# Mutations in a minibinder against a viral thioredoxin domain-containing protein

The target was a thioredoxin domain-containing protein from a viral metagenome.

Target sequence: MPALPLLTELRDRAHFAEVLQKNPGLFIVKFGAEWCGPCKKIEGLVHEWFEQTNEKVQCAVIDVDEAFDVYAFLKSKKMVNGIPAILCYEKGNINYVPNDVVIGADPEQVGAFFTRCLSKVM

Starting minibinder: QNPENTFSGPDWDRTFDQLLPLWRRFQARMDAARARGASEGELARIRARYERAKGRIIERYLARQAQ

The two are predicted to dock like this:
């Protein structure tokens, strides 16, 4: 279990803004879908990384089917261009532009992303 | 880019552009039904209609990704 409860919902852009305001150190959000083969390939790897986080990290796993408003907004701003997509926001960043991102299911790139992000709080 | 590593590109963009309005219509129908006090049966039928339409869109995308 991650130290903070996993978020599985980002209702709308107001809720997204609230999560950024309450960011305890890092907010790391994965966008994917149950029908997305590449998303499934890294599901276990991402879960293992989330399990290692401390109370300074808020994690989220979001199905785009349930968060179209937020994902569509980020896509329209070219912050994401596919799924799976994992974004990292540092505390104090209340803008939609993430501090770091990884797109796709390459396990080396996903691992490097988490290593970069978690080094900031761990 | 390996298609087994990501859903992206023009086919994904077109698929997403089809899914978004479908989802918005589904949400609007659910909200209206709930405001009317609709039964669980009616809510289930609205969701089933959405799931079928979504499934067709997703199947087309997945077929294009197959070689």

All structures and binding outcomes described here were predicted by computation, not measured.

Round 1. G9N and Y50W together came out far behind the starting design in the prediction. Loop position 9 still only grazed target N81, while W50, in helix 2, settled against target F68. The binder shifted, and its E4 and N5 lost hydrogen bonds to target K41 and A105. The new packing may have come at the expense of the loop's anchoring.

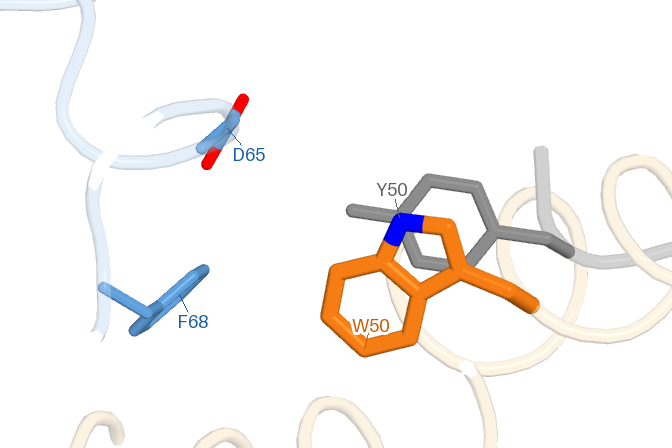
Y50W near target D65 and F68, with the old side chain gray, the new one orange and target residues blue. Throughout, dashed lines are the polar contacts of just the one model drawn; the text follows the consensus of the predictions, so the two can differ.

Round 2. With F7I and K54Y, the binder was much less likely to bind, by the model, and could not be placed reliably. In the parent sequence, loop residue F7 lay against target W35, C36, P38 and I83, while K54 in helix 2 formed a salt bridge with target D65. Losing either the ring or the charge could have been responsible.

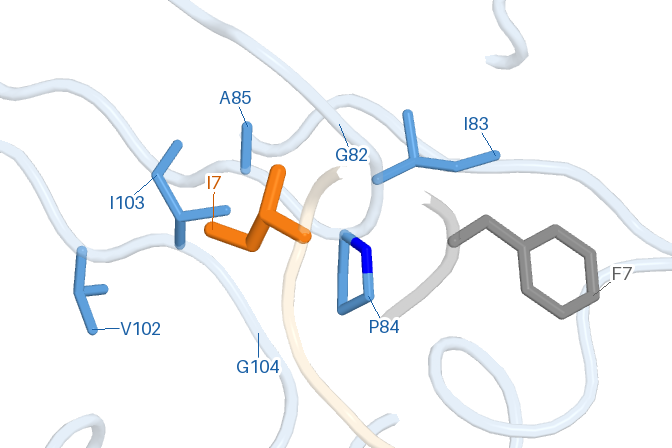
F7I laid onto the parent's pose, near target I83, P84, I103 and G104.

Round 3. W23H left the prediction essentially unchanged. In helix 1, tryptophan had covered target F68 and D69, whereas histidine reached only F68. The smaller ring appeared sufficient, but the parent sequence was kept.

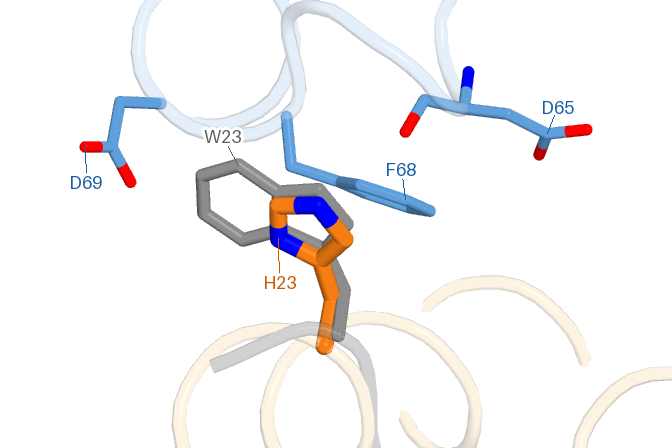
W23H beside target D65, F68 and D69.

Round 4. The prediction put R24D with L62M far behind the parent sequence. M62, in helix 2, made fuller contact with target W35, while position 24, in helix 1, lost its faint contact with target D69. An aspartate may have been repelled by that acidic neighbour, although its effect was not isolated.

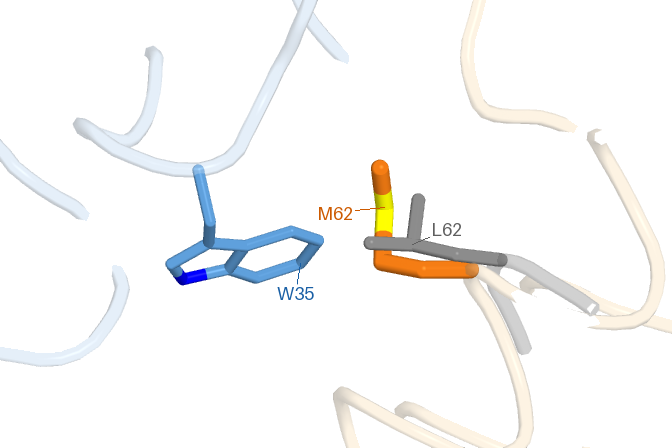
L62M beside target W35.

Round 5. T6L and F7Y came out about level in the prediction. Leucine extended the loop's contact from target G104 to G82, I83 and I103. Tyrosine preserved the packing of F7 and added a hydrogen bond to the backbone of target G37. These additions brought no net benefit and were not retained.

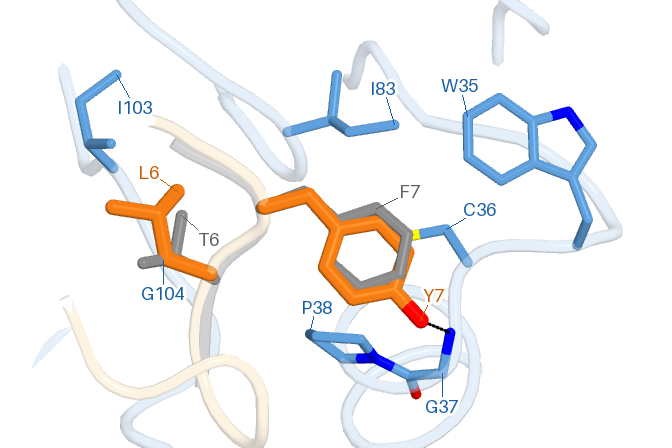
F7Y and T6L among target W35, C36, G37, P38, I83, I103 and G104.

Round 6. F7V combined with F16L was less likely to bind, by the model. V7 kept the same partners, including the backbone hydrogen bond with target I83. In helix 1, L16 still met target F68, Y71 and K75 but no longer A72, and binder W12 lost target Y71 and G82. The smaller side chains probably covered this nonpolar surface less completely.

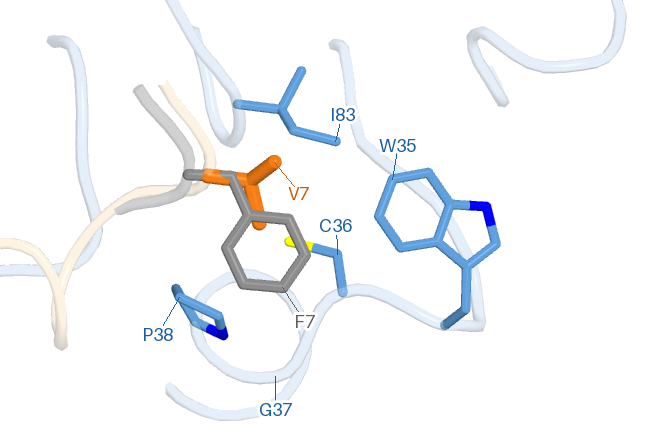
F7V beside target W35, C36, P38 and I83.

Round 7. T6W and K54L fell far behind in the prediction, leaving no dependable pose. T6 had rested on target G104, where tryptophan may have been too bulky, and leucine could not replace the salt bridge from K54 to target D65.

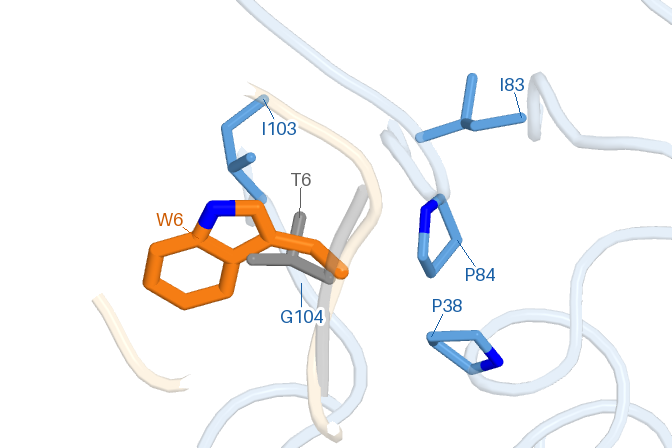
T6W near target P38, I83, I103 and G104.

Round 8. By the model, E4T with K54G was less likely to bind. Loop position 4 lost its backbone hydrogen bond to target K41, and glycine gave up the contact with target D65. Binder F16 and L19 also withdrew from target F68. Glycine's tendency to destabilize helices may have contributed.

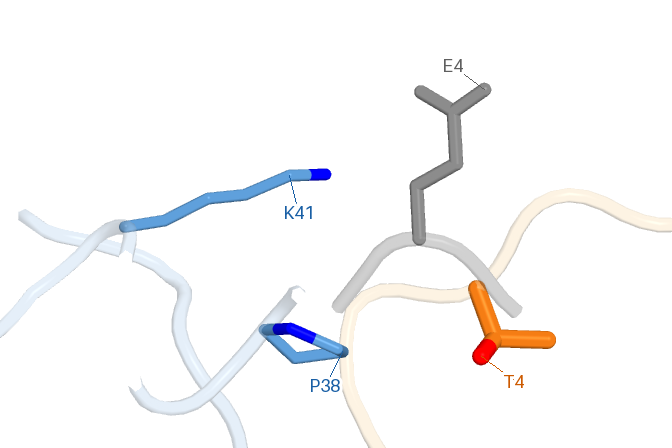
E4T near target P38 and K41.

Round 9. F16H paired with K54E came out far behind in the prediction, with no trustworthy placement. Histidine put a more polar ring where F16 had packed against target F68, Y71, A72 and K75, and glutamate reversed the charge facing target D65. Either was a plausible cause.

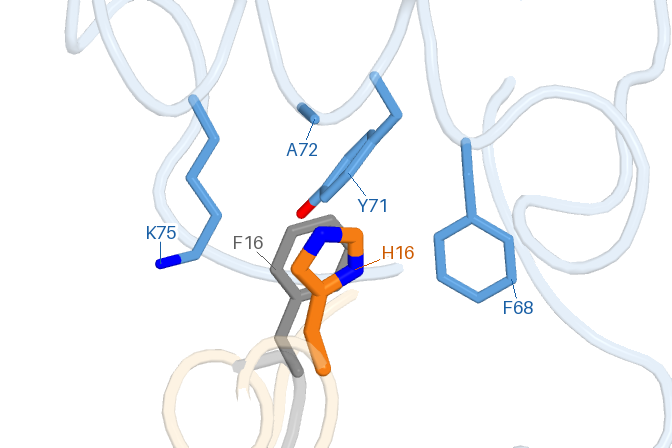
F16H laid onto the parent's pose, near target F68, Y71, A72 and K75.

Round 10. I58E and L62F, both in helix 2, made the binder far less likely to bind, by the model, and its pose was uncertain. I58 had rested on target W35, which L62 only brushed. A charge against that ring was probably unfavorable, though the bulk of F62 might also have interfered.

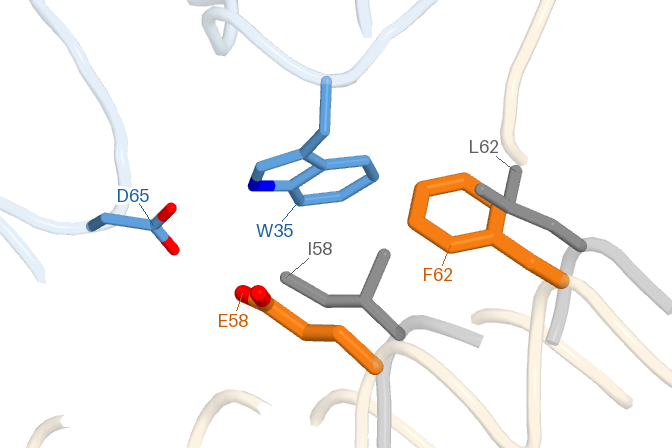
I58E and L62F near target W35 and D65.

Round 11. N5I alone put the design far behind in the prediction. This loop position kept its backbone hydrogen bond with target A105, and isoleucine added packing on G104 and A105, so the contacts did not explain the loss.

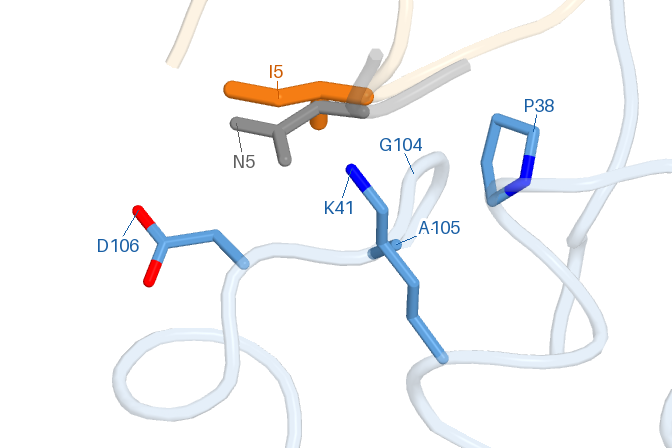
N5I near target G104, A105 and D106.

Round 12. D13N with L62I made little difference to the prediction and was not adopted. In helix 1, the salt bridge from D13 to target K75 became a hydrogen bond, while position 62 stayed marginal to target W35. A neutral polar partner seemed adequate for K75.

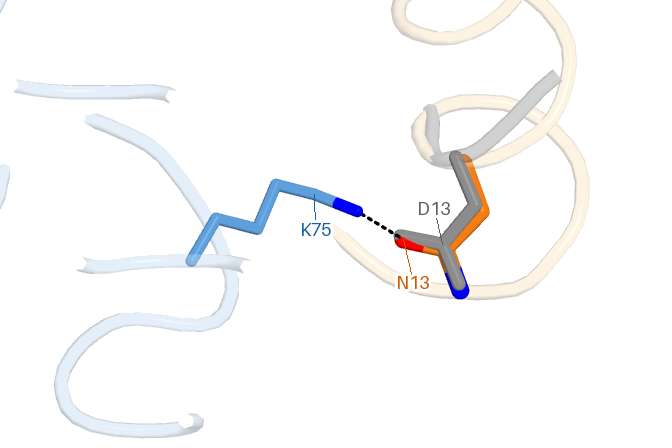
D13N beside target K75.

Round 13. T6V and W12F came out ahead in the prediction and were carried into a new parent sequence. Valine kept threonine's shape and its contact with target G104 without the hydroxyl. F12, in helix 1, retained target G82 and I83 but exchanged W35 and Y71 for K75, while binder Y61 came to rest on target W35. A smaller ring may have seated the helices better, but neither mutation was tested alone.

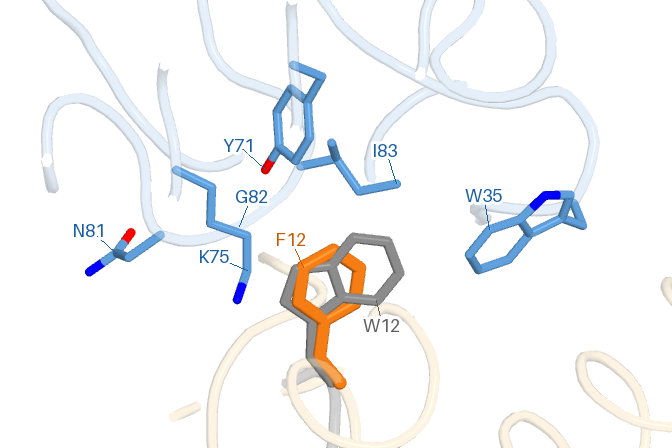
W12F among target W35, Y71, K75, G82 and I83.

Round 14. With N5Y and L19K, the binder was more likely to bind, by the model, and both entered the parent sequence. Y5 preserved the backbone bond with target A105 and added packing on D106. K19, in helix 1, still lay against target F68 and formed a salt bridge with D65. Lysine's nonpolar stem and charged tip plausibly suited this boundary between aromatic and acidic surface, although Y5 may have shared the credit.

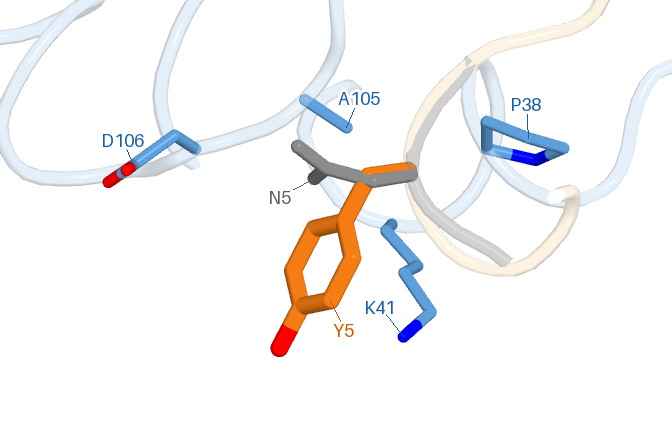
N5Y near target P38, K41, A105 and D106.

Round 15. Y50K moved the design ahead in the prediction and joined the parent sequence. Lysine kept the hydrogen bond that tyrosine had by then formed with the backbone of target D65, and added a salt bridge with E66. Binder W23 gained a hydrogen bond to target D65, while F16 and K19 left target F68. Matching the acidic loop's charge was the likeliest source of the gain.

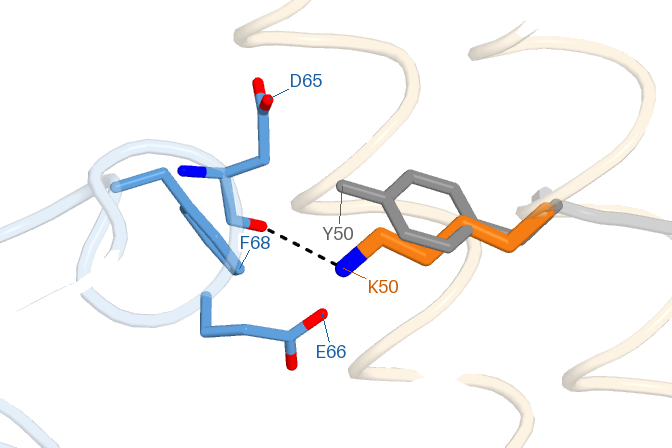
Y50K beside target D65, E66 and F68.

Round 16. The prediction placed K19L with Q27I, both in helix 1, behind the parent sequence. L19 regained target F68 but gave up the salt bridge with D65, and I27 lost glutamine's contact with target F68. Binder W23 also lost its hydrogen bond to target D65. Nonpolar packing apparently did not make up for these losses.

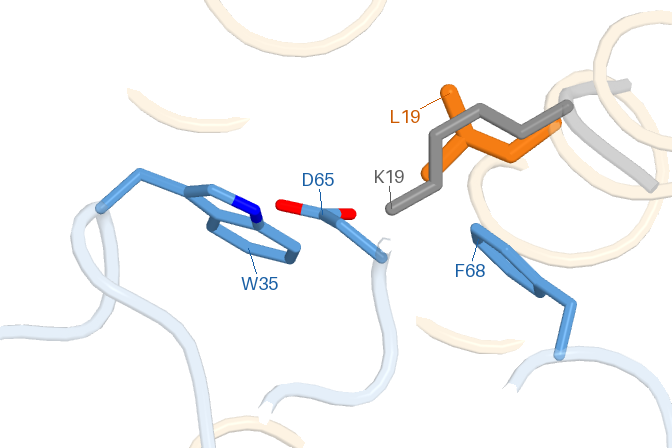
K19L near target W35, D65 and F68.

Round 17. E4R and F7Y left the binder about as likely to bind, by the model, and were not kept. R4 brought a like charge near target K41 but preserved the hydrogen bond, presumably because that bond used the binder's backbone. Y7 reproduced the contacts of F7.

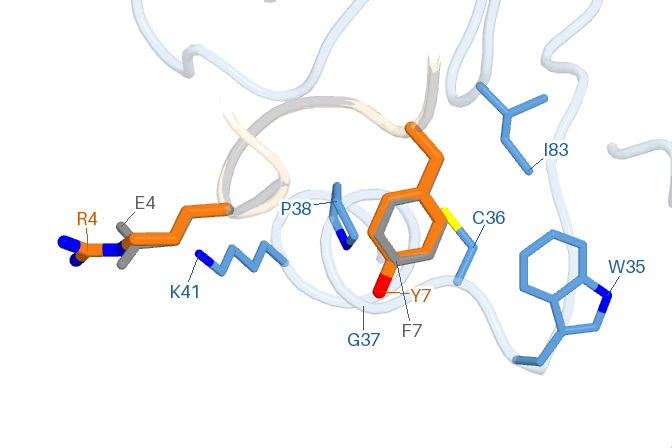
F7Y and E4R near target W35, C36, P38, K41 and I83.

Round 18. Y5I came out roughly even in the prediction, and the parent sequence stood. The backbone bond with target A105 persisted with either side chain. Isoleucine had been costly here in round 11, so its effect seemed to depend on the rest of the binder.

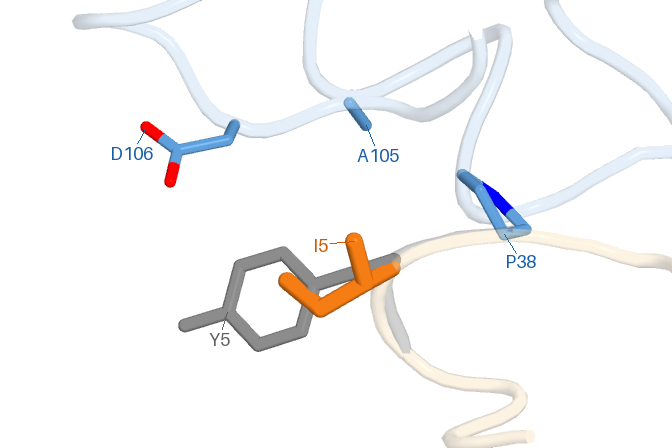
Y5I near target P38, A105 and D106.

The best design overall was that of round 15, carrying N5Y, T6V, W12F, L19K and Y50K. It came out far ahead of the starting design in the prediction, with a confidently modelled interface.

Final sequence: QNPEYVFSGPDFDRTFDQKLPLWRRFQARMDAARARGASEGELARIRARKERAKGRIIERYLARQAQ

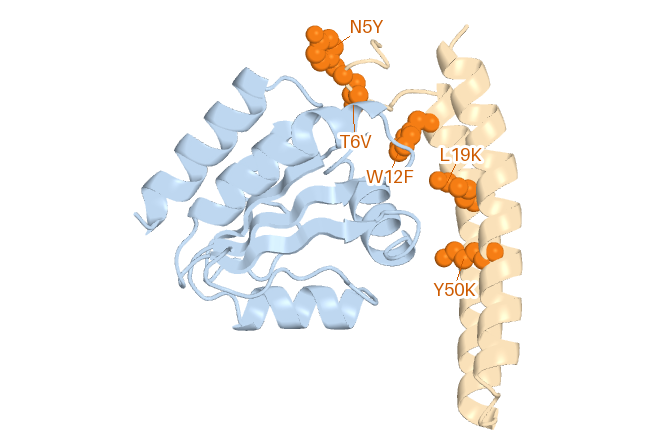
The final complex, with the target pale blue, the binder pale orange and side chains differing from the start as orange spheres.

The predictions favored a binder loop held by backbone hydrogen bonds from positions 4, 5 and 7 to target K41, A105 and I83. Valine at 6 and phenylalanine or tyrosine at 7 suited this loop, with the ring lying on target W35, C36 and P38. The favored helices presented F12, F16, L20 and a ring at 23 to the target surface around F68, Y71, A72 and I83, with I58 and Y61 on target W35. Position 13 accepted a charged or neutral polar partner for target K75.

The clearest predicted preference was for positive charge facing the target's acidic patch, with binder K19 and K54 at D65, R47 and K50 at E66, and R24 at D69. The predictions argued against replacing K54 or F16, placing acids at 24 or 58, and introducing tryptophan at 6 or 50, although each of these was tested only alongside another mutation. Extra nonpolar contact alone did not reliably improve predicted binding.